Scientist: The target is a RelE/ParE family toxin from a type II toxin-antitoxin system in Bacteroidota, and the design is a 90-residue minibinder.

Target: MPLKYLLSREAEDDLLDAYDWYEQQRVGLGEEFLESMESARETILKNPETYRIRYKKRIRAFLVNRFPYLILYILENETVNVVAIFHTSRNPRILIKRFGK

Starting design: MTVREYIKDLIELLRKLIKRTGLKDEKLEEAIEQLEEIVKSGEIDPEEIMEILDDIYDIIEEKFEDDDEEVVLIFLYIEILFEILKAMNQ

Predicted structure:
Amino acid sequence: MPLKYLLSREAEDDLLDAYDWYEQQRVGLGEEFLESMESARETILKNPETYRIRYKKRIRAFLVNRFPYLILYILENETVNVVAIFHTSRNPRILIKRFGK
Amino acid sequence: MTVREYIKDLIELLRKLIKRTGLKDEKLEEAIEQLEEIVKSGEIDPEEIMEILDDIYDIIEEKFEDDDEEVVLIFLYIEILFEILKAMNQ
């Protein structure tokens, strides 16, 4: 069965902020960023989860091609839950509230 | 953040977890010492570091659940490091 791919409200904001920033650097660069994000989504979804996923909620990271961004997500119940779209230069400690319930 | 800075933060998180929980594991201490030596030297070998991170991951996963905030952050750092280090090998 295909995995679902859902962005949190915060991850959606991250995506829009990054898009706007790249578009301000050069017209069309935001679209190139979105293309890389879609390629990352496809790669993540093609990577079938192990049958052990029901035992643990595991945090995962995927480095986006061409851009210094990580997709940080949790795979649970056959759903990829994207928690953050995160620039590699930033300190991951700021994300603790997004992951720590 | 650089790979070196990520490793420094991971060491701090691991030491804090050990202090809070009283965990005593000789392999974990050895792995942390190896990371400390790498930070001190500044010499980044992606394959070496990934092996150390695998060892740390296995130990922490075996002993803790994902409901501890510090454990969650440790796993996050390890996953980020794996992705960055894999990219350096390509």
């Amino acid at each position: 069965m295909p995995l679902k791919y859902l962005l949190s409200r915060e991850a959606e904001d991250d995506l829009l902020d990054a898009y706007d920033w790249y578009e301000q650097q050069r017209v069309g660069l935001g679209e190139e960023f979105l293309e890389s994000m879609e390629s990352a989504r496809e790669t993540i979804l093609k990577n079938p989860e192990t049958y052990r996923i029901r035992y643990k909620k595991r945090i995962r990271a995927f480095l986006v091609n061409r851009f210094p961004y990580l997709i940080l997500y949790i795979l649970e119940n056959e759903t990829v839950n994207v928690v953050a779209i995160f620039h590699t230069s930033r300190n991951p400690r700021i994300l603790i509230k997004r992951f720590g319930k | 953040m650089t790979v070196r800075e990520y490793i420094k933060d991971l060491i701090e998180l691991l030491r804090k977890l050990i202090k809070r929980t009283g965990l005593k594991d000789e392999k974990l201490e050895e792995a942390i010492e190896q990371l400390e030596e790498i930070v001190k030297s500044g010499e980044i070998d992606p394959e070496e570091i990934m092996e150390i991170l695998d060892d740390i991951y296995d130990i922490i996963e075996e002993k803790f659940e994902d409901d501890d905030e510090e454990v969650v952050l440790i796993f996050l750092y390890i996953e980020i490091l794996f992705e960055i280090l894999k990219a350096m090998n390509q």

How does it sit?

Colleague: The binder's helix 4 lies across target strand residues 59 to 63, Leu70 and Leu72, and the target helix running from Pro92 to Phe99. The binder's N-terminus and helix 1 meet target residues 88 to 93, while helix 3 reaches target Lys56 and Arg58. All structures and binding outcomes here come from computation, with nothing measured. The starting design is our first reference.

Scientist: What about D9S/L73N? Binder Asp9 grazes target Asn91 and Arg93, and Leu73 packs against target Arg93 and Ile96.

Colleague: Predicted binding is much weaker, with no reliable pose. Putting polar asparagine against target Ile96 may be costly, though the mutations aren't separated.

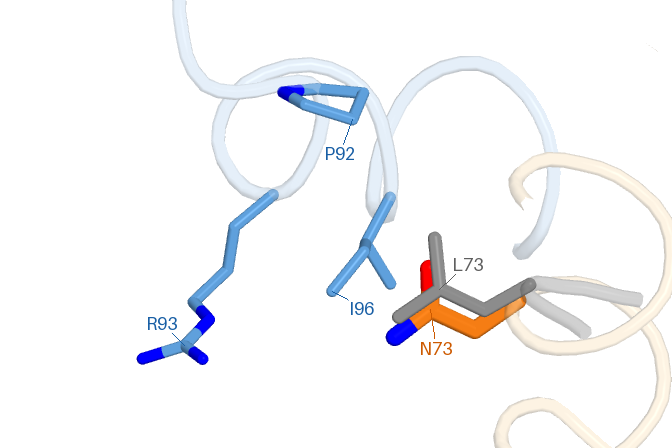
L73N near target Pro92, Arg93 and Ile96, with the old side chain gray, the new one orange and target residues blue. Dashes in these pictures mark polar contacts in a single prediction; the discussion ignores those that don't recur across predictions.

Scientist: And I18V? Binder Ile18, in helix 1, has no lasting target contact.

Colleague: Computed binding is essentially unchanged. Valine also stays clear of the target, so the lost carbon probably matters little.

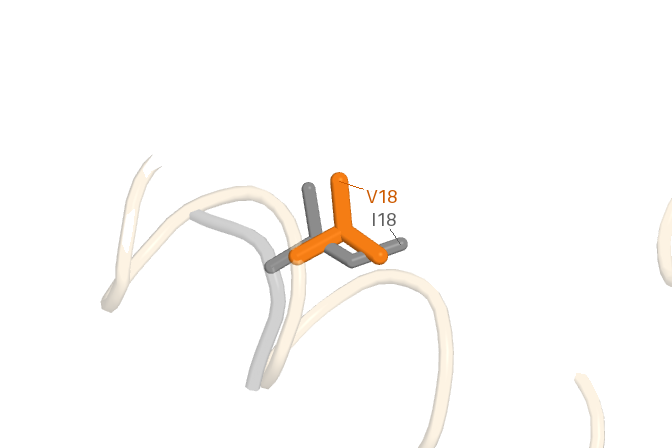
I18V, with no target residue close enough to draw.

Scientist: In E69R/E83N, binder Glu69 starts against target Ile96. Glu83 lies on target Ala61 and Phe62 and hydrogen-bonds to Leu63's backbone.

Colleague: The modelled interaction gets weaker. Arg69 touches target Ile96 and Gly100, and Asn83 bonds to the backbone of target Ala61 and Leu63. Contacts persist, so charge may be the issue: both mutations make the binder more positive against a basic surface.

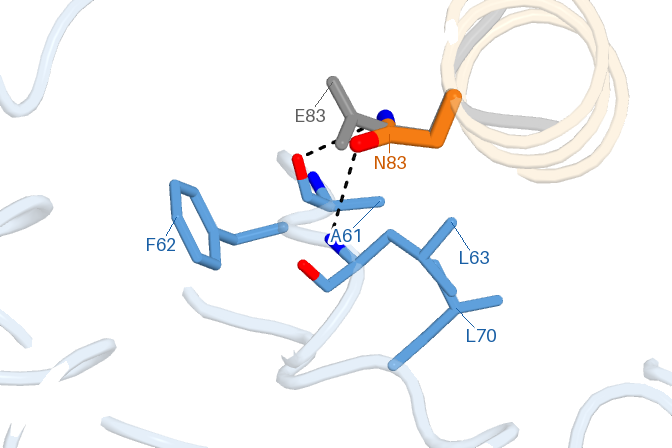
E83N with target Ala61, Phe62, Leu63 and Leu70.

Scientist: What does Y6F/L73R do? Binder Tyr6 bonds to target Thr88's backbone and touches Pro92, and Leu73 rests on target Arg93 and Ile96.

Colleague: Computed binding goes down, and the pose changes. Phe6 loses contact, while Arg73 touches target Ser89 and Pro92, bonding to the serine's backbone. Arginine plausibly fits poorly beside target Arg93.

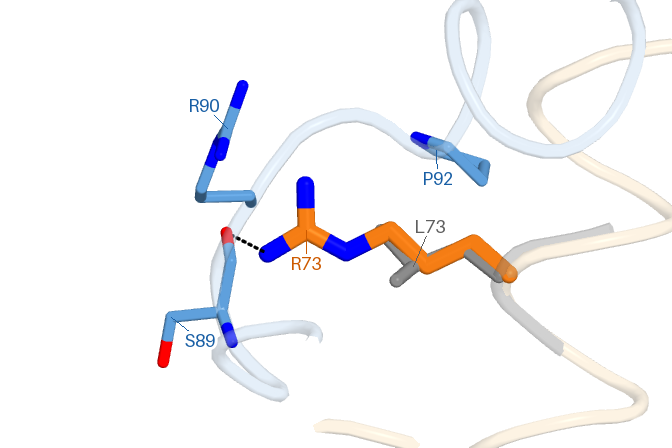
L73R with target Ser89, Arg90 and Pro92, the old binder overlaid on the new pose.

Scientist: Take L76Q/Y77W. Binder Leu76 contacts target Leu72 and Phe99. Tyr77 bonds to target Asn91 and lies against Pro92 and Arg93.

Colleague: The modelled interaction gets far weaker, and no pose is trustworthy. Glutamine may suit the oily patch poorly, or tryptophan may be too bulky.

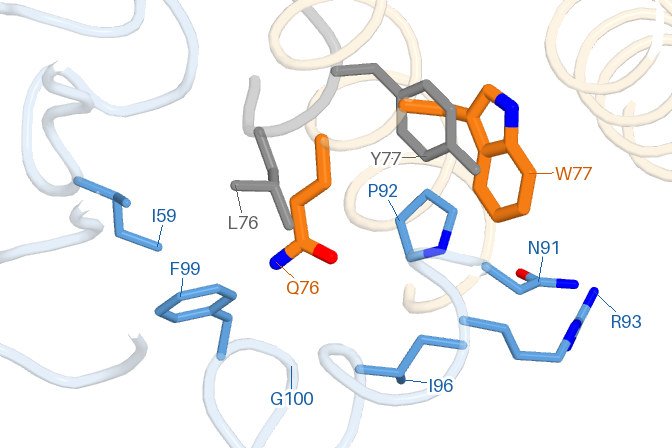
L76Q/Y77W with target residues including Asn91, Pro92, Arg93 and Phe99.

Scientist: And I80E/E83F? Binder Ile80 nestles against target Leu70, Leu72 and Pro92, while Glu83 bonds to target Leu63's backbone.

Colleague: Computed binding drops sharply, leaving no dependable pose. The pair likely buries a charge among nonpolar groups while removing a hydrogen-bond partner.

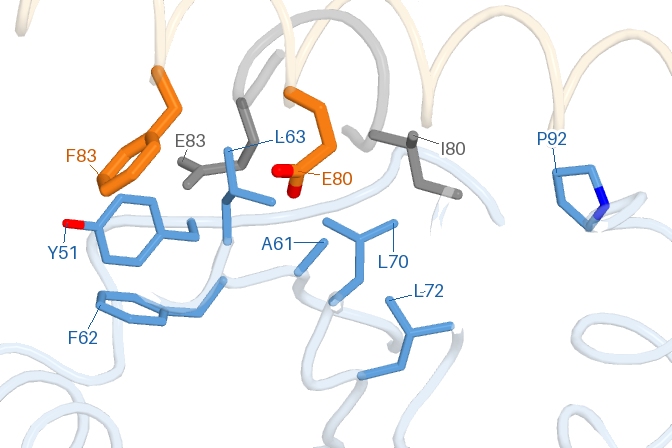
I80E/E83F with target residues including Leu63, Leu70, Leu72 and Pro92.

Scientist: How about D9Q/E61S? Binder Asp9 brushes target Asn91 and Arg93. Glu61, in helix 3, touches target Lys56 and makes a backbone hydrogen bond there.

Colleague: Predicted binding holds about level. Gln9 keeps the light contacts, and Ser61 only skims target Arg54 and Tyr55. The contact with target Lys56 seems dispensable.

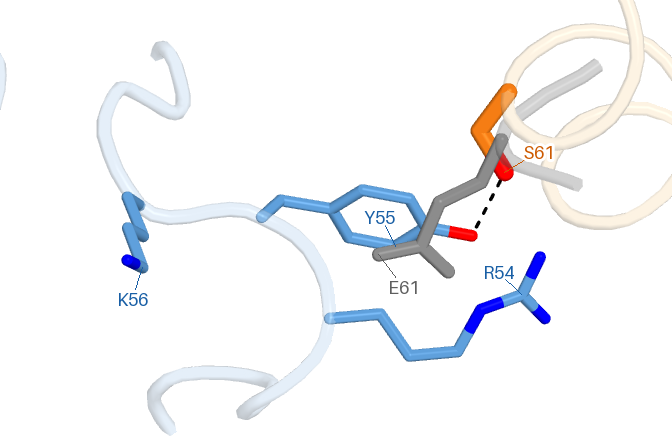
E61S with target Arg54, Tyr55 and Lys56.

Scientist: What of E79L alone? Binder Glu79 forms a salt bridge with target Arg58 and lies along Ile59 and Arg60.

Colleague: Predicted binding is weaker. Leu79 packs against target Ile59, Arg60 and Ala61 but cannot pair with a charge, and binder Glu12's bridge to target Arg93 also disappears. An acid seems to suit this basic stretch.

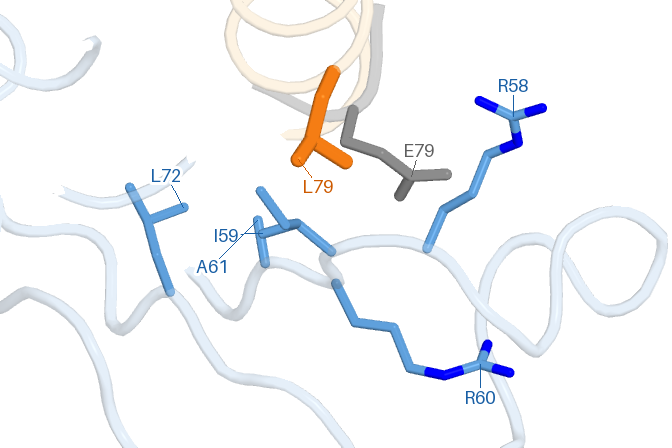
E79L with target Arg58, Ile59, Arg60, Ala61 and Leu72.

Scientist: And D9Q/E61A, again replacing binder Asp9 near target Asn91 and Arg93, and Glu61 at target Lys56?

Colleague: The modelled interaction barely changes. Gln9 still touches lightly, and Ala61 meets target Tyr55. Both positions appear tolerant.

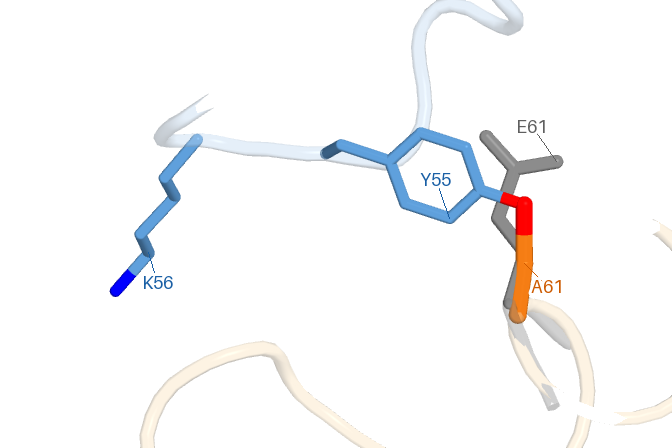
E61A with target Tyr55 and Lys56.

Scientist: Consider Y6M/V72I. Binder Tyr6 contacts target Thr88 and Pro92, and Val72 touches target Phe99.

Colleague: Computed binding goes up, making this the reference. Met6 only grazes target Pro92, while Ile72 reaches target Ile96. Isoleucine's extra carbon may fill space along the target helix, but either mutation could be responsible.

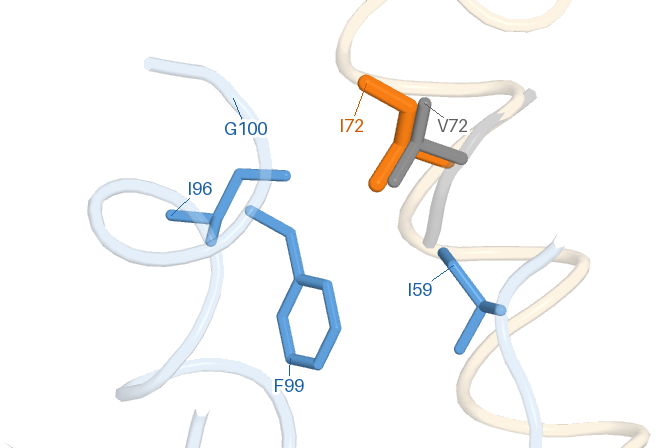
V72I with target Ile59, Ile96, Phe99 and Gly100.

Scientist: What about D66N/E83K? Binder loop residue Asp66 skims target residues 56 to 58. Glu83 touches target Ala61, Phe62 and Leu70 and bonds to Leu63's backbone.

Colleague: Predicted binding is far weaker, without a credible pose. Two acids vanish opposite a basic surface, and lysine cannot accept a backbone hydrogen bond, so both effects may contribute.

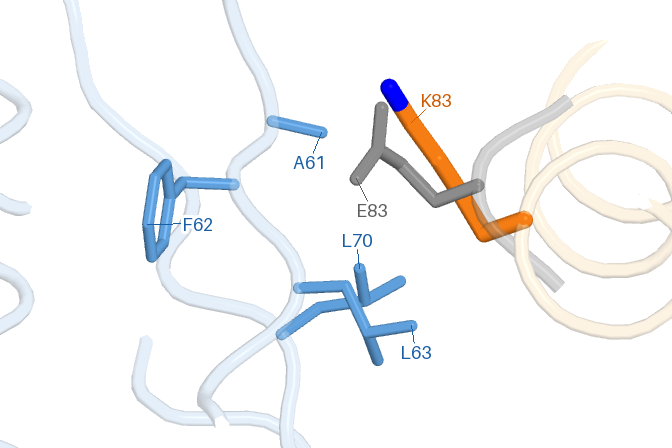
E83K with target Ala61, Phe62, Leu63 and Leu70.

Scientist: And L23F/L76I? Binder Leu23 sits in a loop off the interface, and Leu76 contacts target Leu72, Pro92, Leu95 and Phe99.

Colleague: The modelled interaction gets stronger, and the reference gains both mutations. Phe23 makes no target contact, and Ile76 keeps just target Leu95 and Phe99. The contacts don't explain the gain.

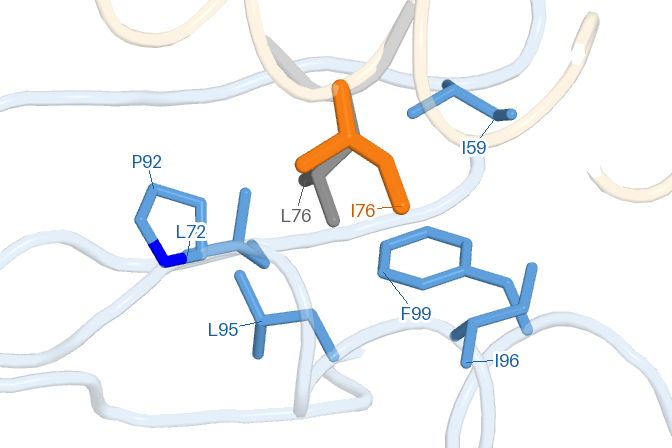
L76I with target residues including Leu72, Pro92, Leu95 and Phe99.

Scientist: How does F75K/Y77F fare? Binder Phe75 brushes target Ile59, and Tyr77 bonds to target Asn91 and touches Pro92.

Colleague: Computed binding stays about the same. Lys75 still brushes target Ile59, and Phe77 lies on target Pro92 and Arg93. The ring may matter more than the hydroxyl, though new bridges from binder Glu79 to target Arg58 and Arg60 could mask a loss.

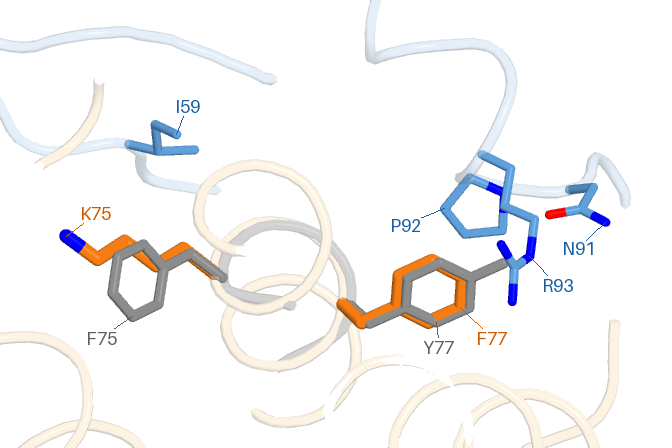
F75K/Y77F with target Ile59, Asn91, Pro92 and Arg93.

Scientist: And D54Y/F82L? Binder Asp54, in helix 3, makes a salt bridge and a backbone hydrogen bond with target Arg54. Phe82 has no steady partner on the target.

Colleague: Predicted binding is weaker. Neither new residue holds a target contact. The lost charge pair is a plausible cause, although Leu82 could affect the binder's own packing.

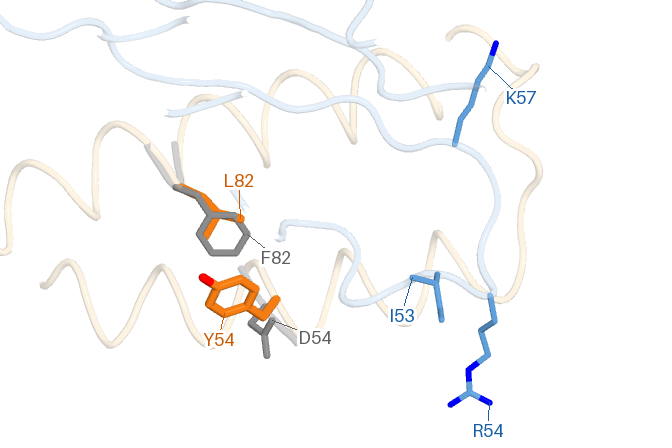
D54Y/F82L with target Ile53, Arg54 and Lys57.

Scientist: What about I84L? Binder Ile84, late in helix 4, makes no consistent target contact.

Colleague: Predicted binding is stronger, and this becomes the reference. Leu84 packs against target Thr88. Leucine branches farther from the backbone, which probably improves its reach, and it also favors helices.

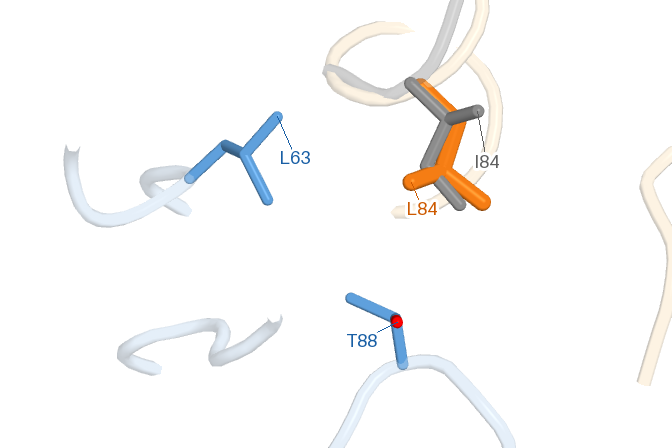
I84L with target Leu63 and Thr88.

Scientist: Then I76T/L84Y? Binder Ile76 rests on target Leu95 and Phe99, and Leu84 on target Thr88.

Colleague: Computed binding goes down a long way. Thr76 keeps only target Phe99, while Tyr84 touches target Leu70 and Thr88. A smaller, polar residue on the oily patch may be to blame, or tyrosine's bulk.

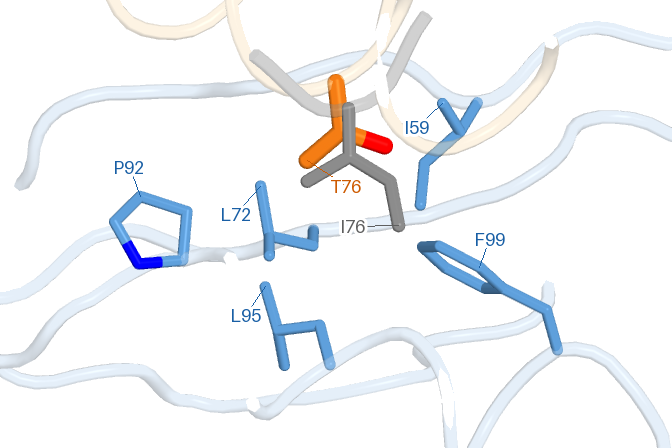
I76T with target Ile59, Leu72, Pro92, Leu95 and Phe99.

Scientist: And L84S alone, replacing the binder leucine against target Thr88?

Colleague: The modelled interaction gets much weaker. Ser84 has no steady contact, and some packing by binder helices 1 and 3 is lost. Isoleucine lacked that contact too, so nonpolar bulk here may also support the helix and its placement.

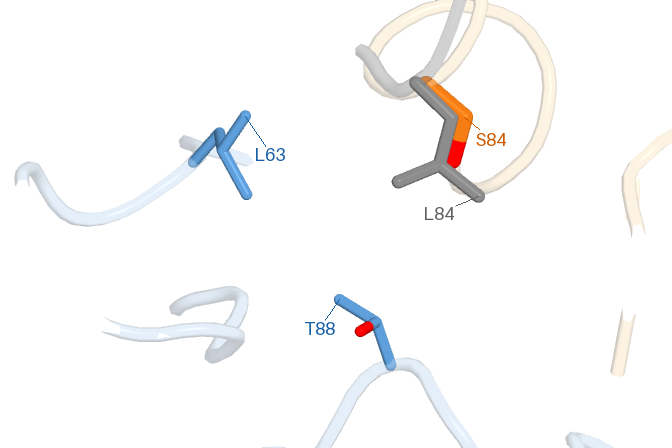
L84S with target Leu63 and Thr88.

Scientist: What happens with E69V/F75L? Binder Glu69 touches target Ile96, and Phe75 now packs against target Ile59.

Colleague: Predicted binding is much weaker. Val69 still touches target Ile96, Leu75 loses contact, and binder helix 3 changes partners. Lysine was tolerated at binder position 75, and both designs lacking Glu69 suffer, so I suspect the lost acid, though nothing isolates it.

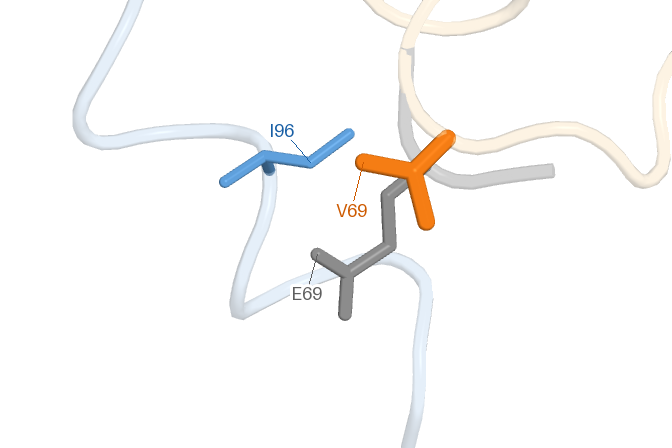
E69V with target Ile96.

Scientist: And L13T/A31S? Binder Leu13 lies against target Arg93, while Ala31, in helix 2, is off the interface.

Colleague: Computed binding hardly moves. Thr13 only grazes target Arg93, Ser31 stays clear, and binder Asp9 and Glu12 lose their bridges to that arginine. This edge appears forgiving.

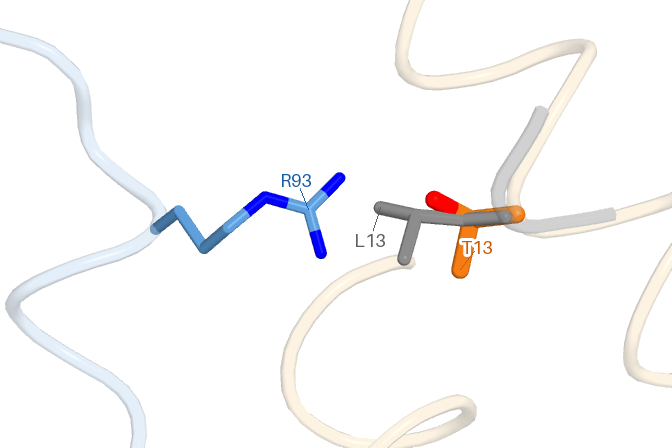
L13T with target Arg93.

Scientist: Which design is best overall?

Colleague: The one carrying Y6M/L23F/V72I/L76I/I84L. Its predicted binding is far stronger than the starting design's, and its modelled interface is confident.

Final design: MTVREMIKDLIELLRKLIKRTGFKDEKLEEAIEQLEEIVKSGEIDPEEIMEILDDIYDIIEEKFEDDDEEVILIFIYIEILFELLKAMNQ

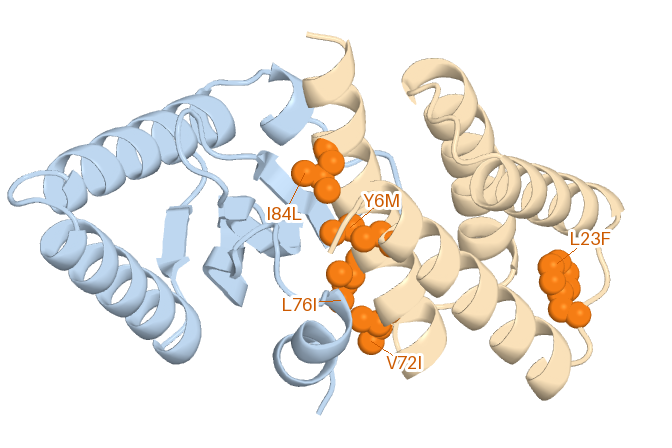
The final complex, with the target pale blue, the binder pale orange and side chains that differ from the start as orange spheres.

Scientist: So what does this target want from a binder?

Colleague: The predictions favor a nonpolar face on binder helix 4. Ile72, Leu73 and Ile76 cover the target helix around Leu95, Ile96 and Phe99, an aromatic ring at binder position 77 meets target Pro92, and Ile80 sits on target Leu70 and Leu72. Binder Leu84, against target Thr88, is the one gain traced to a single mutation.

Around that face they favor acids: binder Glu79 by the target's basic loop, Glu83 at target Leu63's backbone, and probably Asp54 and Glu69. Binder positions 9, 13 and 61 look flexible. They argue against removing Glu79, shrinking position 84 to serine and, on evidence from paired mutations, replacing Glu83 or putting polar or charged side chains at binder positions 73, 76 and 80.